# Designing a nanobody against RaiA

The target is the ribosome-associated translation inhibitor RaiA from Candidatus Wolfebacteria, or possibly one domain of it. The site lies mainly across beta strands, where hydrophobic side chains sit among charged ones.

Target sequence: MDMQINIKATNLELTPAIREYIEIKIGSLKRFLKRFEDKSEIEVFVEIARTTRHHHKGNVFYAEVTFSIGKKIFRAEHSDWNIRVAIDRVKDKLQEEIKKYKETKLKITKLK

Starting nanobody, 112 residues: EVQLVESGGGLVQAGGSLRLSCVASGIPAMGKLMAWYRQPPGNERDWVATILNDATDYADSVKGRFTVSRDNAKNTLYLQMNSLEPEDTATYYCWDWQRNIWGQGTLVTVSS

Modelled complex:
């Protein structure tokens, strides 16, 4: 299995350092996807932004990640004063969503 | 040159149905990741539904009542809205993730 990570930046510069951080952090989810997905490739859509809709905390950075496995969409978002922290929290949220999905799928399989 | 144009809004009685359309022009194909949002009068824009290729996801408030779909041959995104409630009253917008563009919106008014 491989991940194709598509990155979009809105109202902030996508530096090589931030791109690499995203690829490492979001790419780390690959290990949790290998055993229940037999696709050769998963497309992942990452947005990072500095957005006015989060202005209540000043210069708020935002991260959002979306991908799908079959008919199931996995999506998480997080805002933080530090873009790397926002990315970390999104990764953690997605990891939990993947775990929950696996547990539900395993439970259904055992009942059959 | 690239535009998203929503249509199909109008006045409908509670319990009724509407189908919204979003036509992409100026491009050969809309993005893989598309969404519908809505903005109730005097309120912020809220997420309604997402489609990524064949996968779909919905806000809890519309799950089971709304269906997002697309027709790639017509370069059109649809939102089928059933069992409409007064709380669904809003201007509905489609959004293309890759291009970060919005349509002009189409107003849906649900009367009790």
């Amino acid at each position: 299995m491989d991940m194709q990570i598509n990155i979009k930046a809105t109202n902030l510069e996508l530096t090589p350092a931030i791109r690499e951080y995203i690829e490492i952090k979001i790419g780390s989810l690959k290990r949790f996807l290998k055993r229940f997905e037999d696709k050769s490739e998963i497309e992942v859509f990452v947005e990072i932004a500095r957005t006015t809709r989060h202005h209540h905390k000043g210069n708020v950075f935002y991260a959002e990640v979306t991908f799908s496995i079959g008919k199931k969409i996995f999506r998480a978002e997080h805002s933080d004063w530090n873009i790397r922290v926002a990315i970390d929290r999104v990764k953690d949220k997605l990891q939990e969503e993947i775990k929950k999905y696996k547990e539900t799928k395993l439970k259904i399989t055992k009942l059959k | 040159e690239v535009q998203l144009v929503e249509s199909g809004g109008g006045l409908v009685q509670a319990g009724g149905s509407l189908r919204l359309s979003c036509v992409a022009s100026g491009i050969p194909a809309m993005g893989k990741l598309m969404a519908w949002y809505r903005q109730p009068p005097g309120n912020e824009r809220d997420w309604v539904a997402t489609i990524l290729n064949d996968a779909t996801d919905y806000a809890d408030s519309v799950k089971g009542r709304f269906t997002v779909s697309r027709d790639n041959a017509k370069n059109t995104l649809y939102l089928q809205m059933n069992s409409l409630e007064p709380e669904d009253t809003a201007t509905y917008y489609c959004w293309d993730w890759q291009r970060n563009i919005w349509g002009q919106g189409t107003l849906v008014t649900v009367s009790s």

Numbering runs sequentially along each chain and follows no antibody scheme. All structures and changes in binding described here are computed, and none is measured.

At the start, the binder's CDR1 loop places K32 in a salt bridge with target E43, and L33 against target F45 and T66. In CDR2, L52 rests on target F45, F67 and S68, while T50, A55 and D57 gather around target I73. In CDR3, W97 lies against target K8, F45, V46 and E47.

Mutations are always in the binder. Each mutant is built on, and compared with, the working design, meaning the best one so far.

## The CDR3 flank and the CDR2 patch

Mutant 1. What does Q98P + N100D do in CDR3?

Result: Computed binding goes down, and both mutations are dropped. The original residues only graze target K8. P98 does the same, while D100 also brushes target T10 and R53, and binder E44 picks up target H55. These contacts do not explain the decline.

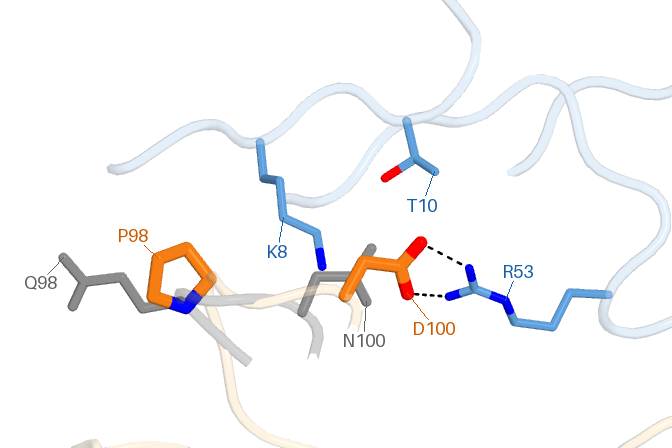
Q98P + N100D beside target K8, T10 and R53, with old side chains in gray, new ones in orange and target residues in blue. Here and below, any dashes link polar atoms that lie close in one sampled model; the text follows the consensus of the predictions, so the two can differ.

Mutant 2. How does L52F + D57L fare in CDR2?

Result: It is predicted to bind worse and is set aside. F52 keeps leucine's contacts and adds target I73. L57 extends to target R75, as does framework residue W47, but binder T50 loses its packing on I73. The ring may crowd this patch, although the pair cannot separate the two effects.

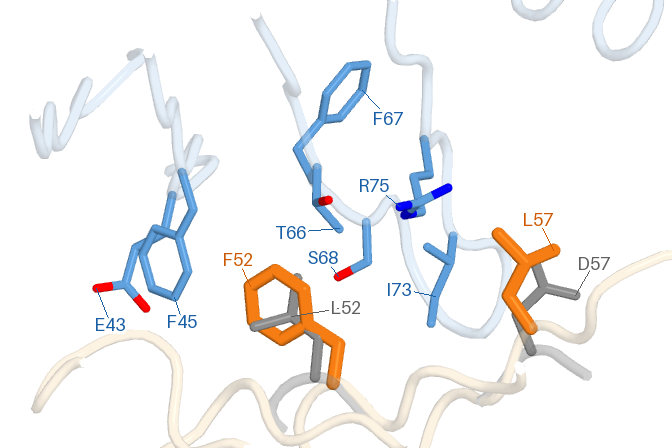
L52F + D57L with target F45, F67, S68, I73 and R75.

Mutant 3. What follows from L52A + N53A in CDR2?

Result: Computed binding falls sharply, so neither is kept. A52 gives up leucine's packing on target F45, F67 and S68, only skimming S68 and I73. Position 53 loses a faint contact with target E43. The lost hydrophobic packing is the likelier cause.

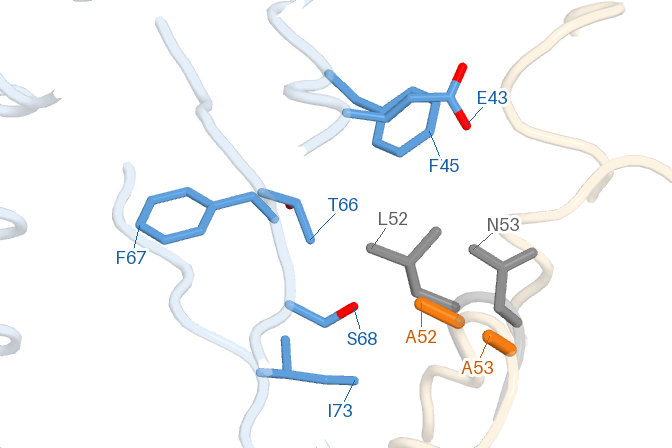
L52A + N53A with target E43, F45, F67, S68 and I73.

Mutant 4. How does CDR2 respond to L52W + A55L?

Result: This mutant is predicted to bind far worse and is discarded. W52 spreads onto target T66 and I73, while L55 keeps alanine's partners, target K71 and I73. Some framework contacts form, but binder K32 and T50 lose packing and W97 loses its backbone hydrogen bond to target K8. The added bulk may disturb the wider fit.

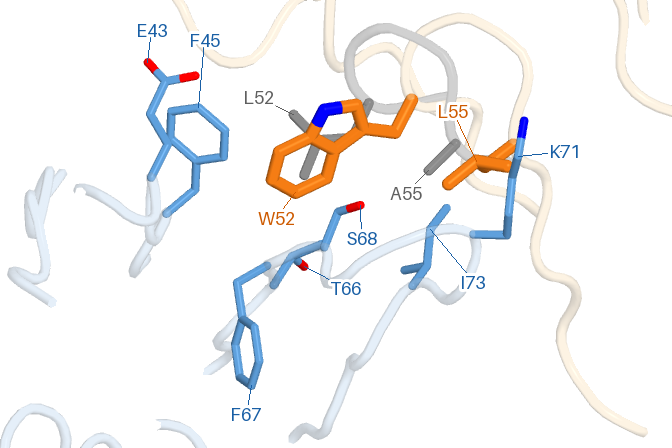
L52W + A55L with target F45, T66, S68, K71 and I73.

## The CDR3 aromatic and the CDR2 rim

Mutant 5. What happens with D54I + W97I, in CDR2 and CDR3?

Result: Computed binding drops steeply, and the pair is left behind. No reliable bound arrangement emerges, so the new contacts are unknown. D54 only grazes target K71, whereas W97 covers a broad surface. Losing that ring is a plausible, unproven cause.

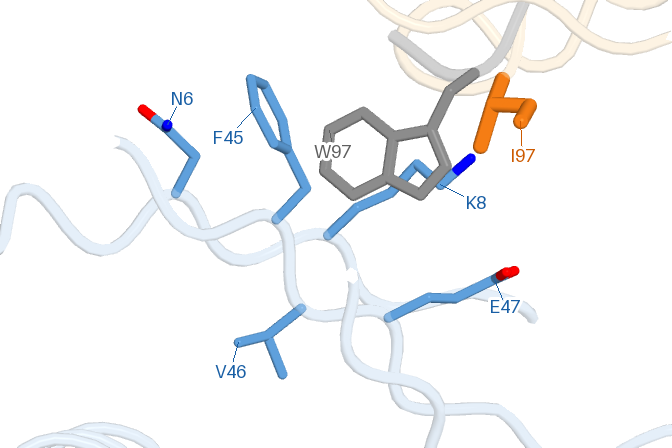
W97I, overlaid on the working design's pose, with target N6, K8, F45, V46 and E47.

Mutant 6. What does D57W + W97Y do in the same loops?

Result: It is predicted to bind much worse and is not kept. The pair puts a large ring where aspartate meets target I73 and a smaller ring in place of W97. The model finds no dependable placement, so neither mutation can be singled out.

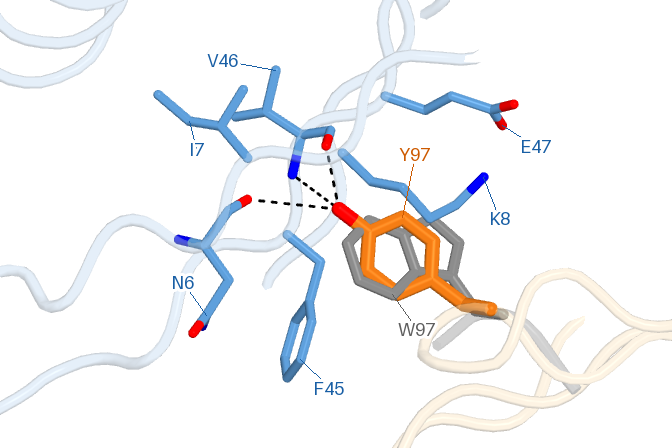
W97Y with target N6, I7, K8, F45, V46 and E47.

Mutant 7. How does A29S + D54S, in CDR1 and CDR2, compare?

Result: Computed binding stays about level, and the working design stands. Position 29 has no lasting contact as either residue, and position 54 just brushes target K71 before and after. Both appear peripheral enough to tolerate serine.

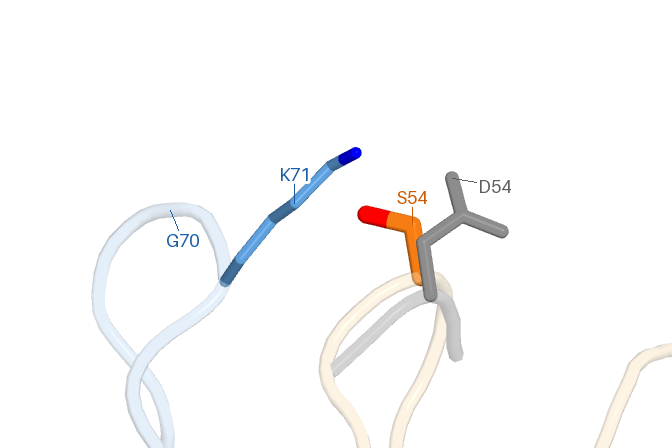
D54S beside target G70 and K71.

Mutant 8. What is the effect of D57Y alone in CDR2?

Result: The mutant is predicted to bind worse, so tyrosine is dropped. Like aspartate, it lies against target I73, but binder T50 loses its packing there. The ring gains no new partner, which suggests that bulk alone is of little use here.

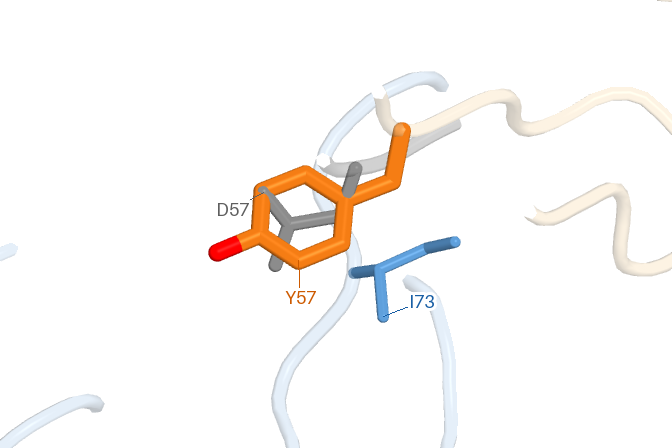
D57Y beside target I73.

Mutant 9. What comes of L52V + D57L in CDR2?

Result: Computed binding goes up, and this becomes the working design. V52 trades packing on target F45, F67 and S68 for I73, while L57 reaches both I73 and target R75. Binder Y37 gains a hydrogen bond to target E64, W47 packs against R75, and W95 meets target E47. Binder T50 loses its packing, and W97 its backbone bond to target K8.

Mutant 2 differs only in having phenylalanine at 52, so valine is favored over that ring. Perhaps a compact side chain lets the framework settle against the sheet. The gain over the start belongs to the pair.

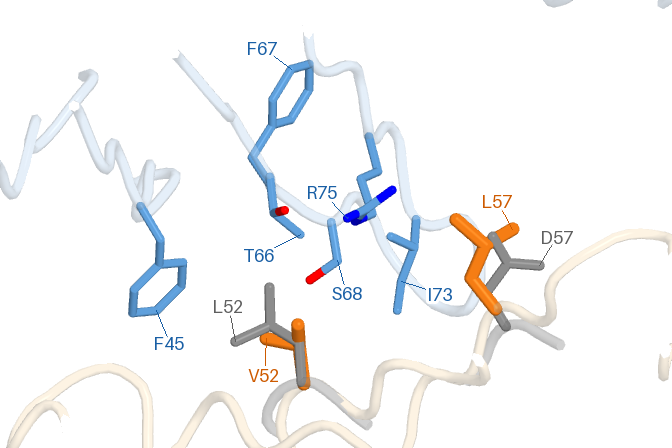
L52V + D57L with target F45, F67, S68, I73 and R75.

## CDR1 and the surrounding loops

Mutant 10. What does L33I do in CDR1?

Result: It is predicted to bind far worse, and leucine stays. Both isomers contact target F45 and T66, and binder W97 even gains contacts. However, the binder's Y37 bond to target E64 disappears, along with W47 packing on target R75 and L57 packing on target I73. Branching nearer the backbone may change how the whole binder sits.

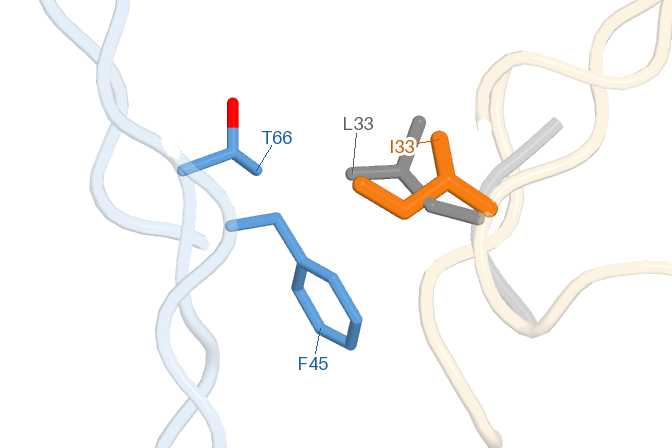
L33I with target F45 and T66.

Mutant 11. How does L33W + W95D, in CDR1 and CDR3, turn out?

Result: Computed binding goes down by a large margin, and neither is retained. W33 adds target F67 to leucine's contacts, while D95 gives up tryptophan's packing on target K8 and E47. The binder shifts, and its N100 loses a hydrogen bond to target T10. Crowding at 33 and an acid near E47 could both contribute.

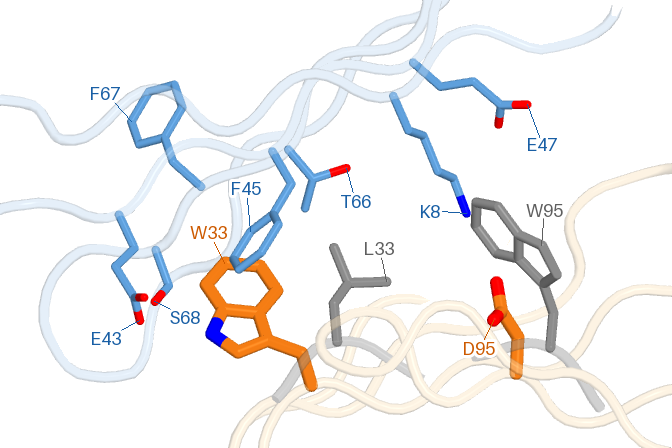
L33W + W95D with target K8, F45, E47, T66 and F67.

Mutant 12. What is the outcome of D54T + L57D in CDR2?

Result: The mutant is predicted to bind worse, so the working design holds. Position 54 still only grazes target K71. The restored D57 keeps target I73 but loses R75, and binder Y37 loses its bond to target E64. Despite its opposite charge, aspartate seems to suit R75 less than leucine, which can lie along arginine's hydrocarbon stem.

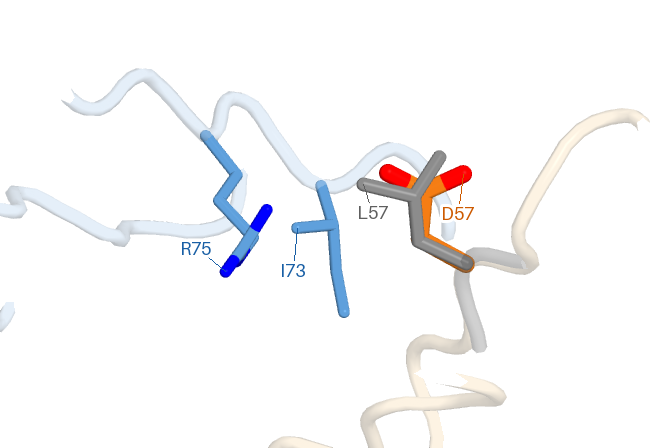
L57D with target I73 and R75.

Mutant 13. What does K32G + T56I bring to CDR1 and CDR2?

Result: Computed binding falls a long way, and both are discarded. With no side chain, G32 loses the salt bridge and packing with target E43. Position 56 is marginal either way, brushing target K71 and I73 as threonine and only I73 as isoleucine. The missing charge pair is the likelier explanation.

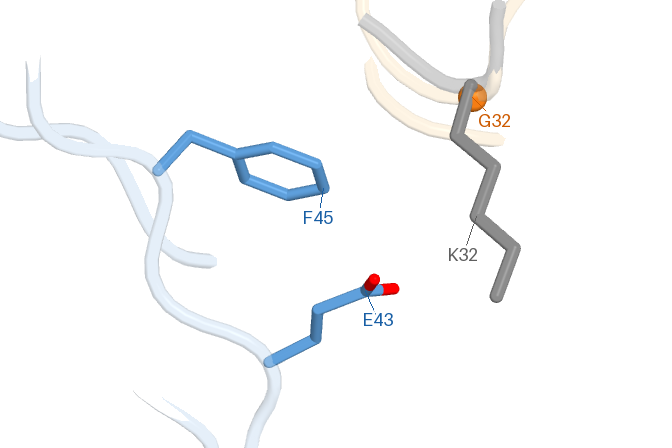
K32G with target E43 and F45.

## Across the sheet, from CDR2 to CDR3

Mutant 14. How does L57D + N100D perform in CDR2 and CDR3?

Result: It is predicted to bind worse and is not adopted. D57 loses target R75 and hardly reaches I73. D100 loses asparagine's hydrogen bonds to target K8 and T10, perhaps because aspartate's side chain cannot donate one. Binder Y37, W47 and W95 also lose contacts. Both returns to D57 lower computed binding, though each comes with another mutation.

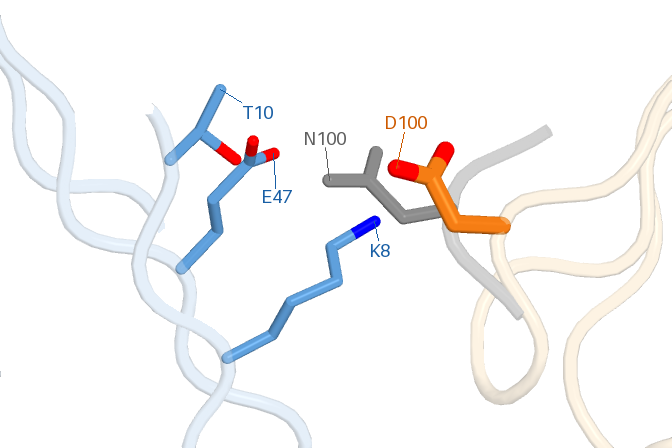
N100D with target K8, T10 and E47.

Mutant 15. What does V52Q change in CDR2?

Result: Computed binding goes down sharply, so valine remains. Glutamine leaves target I73, packs against target F45 and forms a hydrogen bond to target S68, while binder Y37 loses its bond to target E64. A longer, polar side chain appears to fit this largely hydrophobic patch poorly, even with a bonding partner.

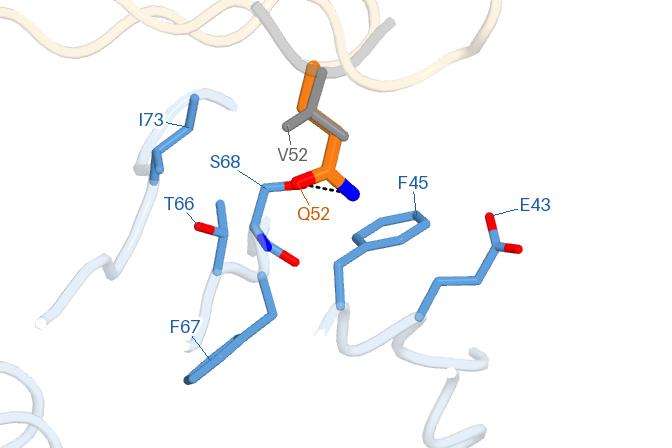
V52Q with target F45, S68 and I73.

Mutant 16. What happens with L33H + T50H, in CDR1 and CDR2?

Result: The pair is predicted to bind much worse and is dropped. H33 keeps target F45 and T66, and H50, like threonine, only skims target I73 and R75. Binder V52 and W97 gain contacts, but Y37 loses target E64, and W47 and L57 lose R75. This resembles L33I, though either histidine could be responsible.

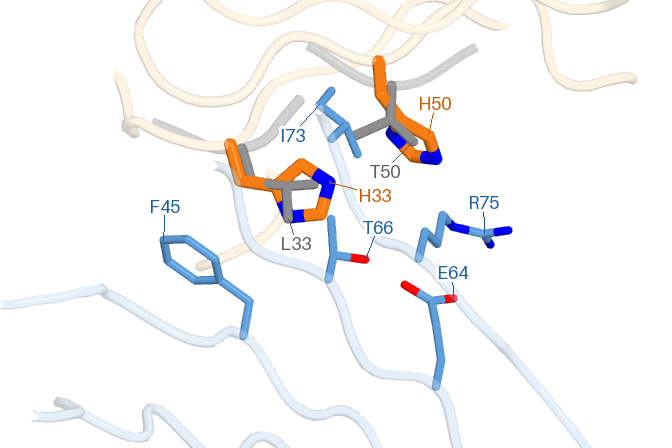
L33H + T50H with target F45, E64, T66, I73 and R75.

Mutant 17. How does L33E + N100W fare in CDR1 and CDR3?

Result: Computed binding drops greatly, and neither is carried forward. No trustworthy complex is obtained. The pair puts a charge where leucine meets target F45 and a bulky ring where asparagine bonds to target K8 and T10. Either could be disruptive.

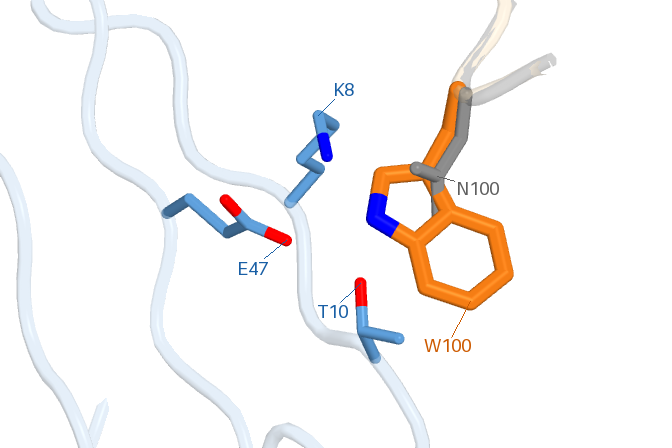
N100W, overlaid on the working design's pose, with target K8, T10 and E47.

Mutant 18. What does W97Y do by itself in CDR3?

Result: It is predicted to bind better and becomes the working design. Tyrosine retains tryptophan's packing on target N6, K8, F45 and V46, and adds hydrogen bonds to the backbone of N6 and V46. Binder Q98 gains a backbone bond to K8 and V52 packs against target S68, while N100 loses its packing on K8.

A ring with a hydroxyl seems to suit a spot offering both hydrophobic surface and backbone polar groups. In mutant 6, the same mutation comes with W57 and L52, so its surroundings apparently matter.

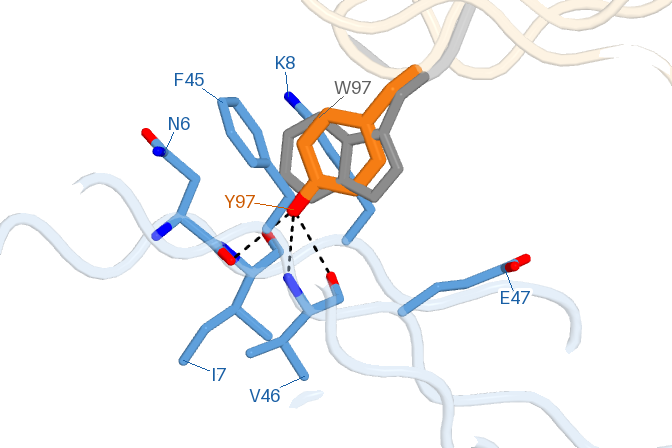
W97Y with target N6, K8, F45, V46 and E47.

Mutant 19. What is the effect of W95N in CDR3?

Result: Computed binding goes down steeply, and tryptophan stays. Asparagine loses the packing on target E47 and only brushes target K8. Binder Y97 gains hydrogen bonds, but Y37 loses its bonds to target E64 and R75, and V52 leaves target F45. Consistent with mutant 11, a small polar residue seems unable to replace this broad ring.

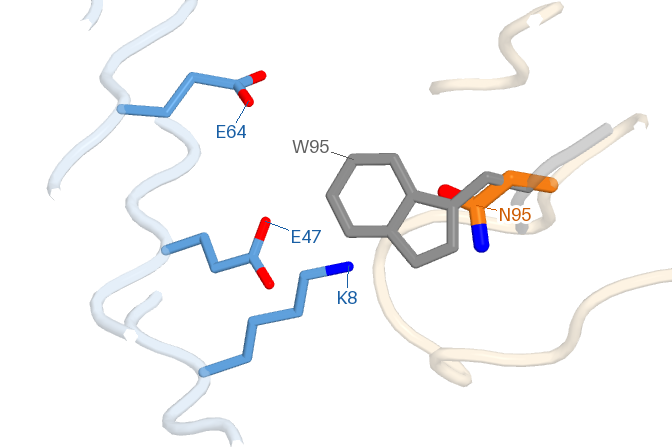
W95N with target K8, E47 and E64.

## What the RaiA surface wants

The best design overall is mutant 18, carrying L52V + D57L + W97Y. It is predicted to bind far better than the start, and its modelled interface is confident.

Final sequence: EVQLVESGGGLVQAGGSLRLSCVASGIPAMGKLMAWYRQPPGNERDWVATIVNDATLYADSVKGRFTVSRDNAKNTLYLQMNSLEPEDTATYYCWDYQRNIWGQGTLVTVSS

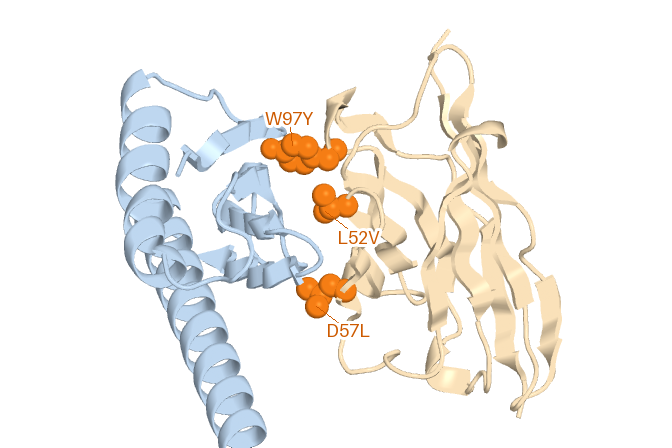
The whole final complex, with the target in pale blue, the binder in pale orange and side chains that differ from the start as orange spheres.

In CDR1, the predictions favor a positive K32 opposite target E43 and leucine at 33 against target F45 and T66, where even isoleucine is costly. In CDR2, they favor compact, hydrophobic V52 among target F45, S68 and I73, together with L57 across target I73 and R75. Small A55 also rests on target K71 and I73.

In CDR3, they favor a broad W95 on target E47 and a Y97 that both packs and bonds to the target's backbone. Binder Q98 and N100 add hydrogen bonds to target K8 and T10. The framework takes part too, with Y37 bonding to target E64 and R75, and W47 lying on R75. Many mutants with lower computed binding lose some of these framework contacts.

The clearest predicted changes to avoid are isoleucine at 33, glutamine at 52, tyrosine at 57 and asparagine at 95. Paired mutations also argue, less directly, against rings or alanine at 52, glycine at 32 and aspartate at 100. Overall, the predictions favor side chains that fit their own patch while leaving the binder's other contacts in place.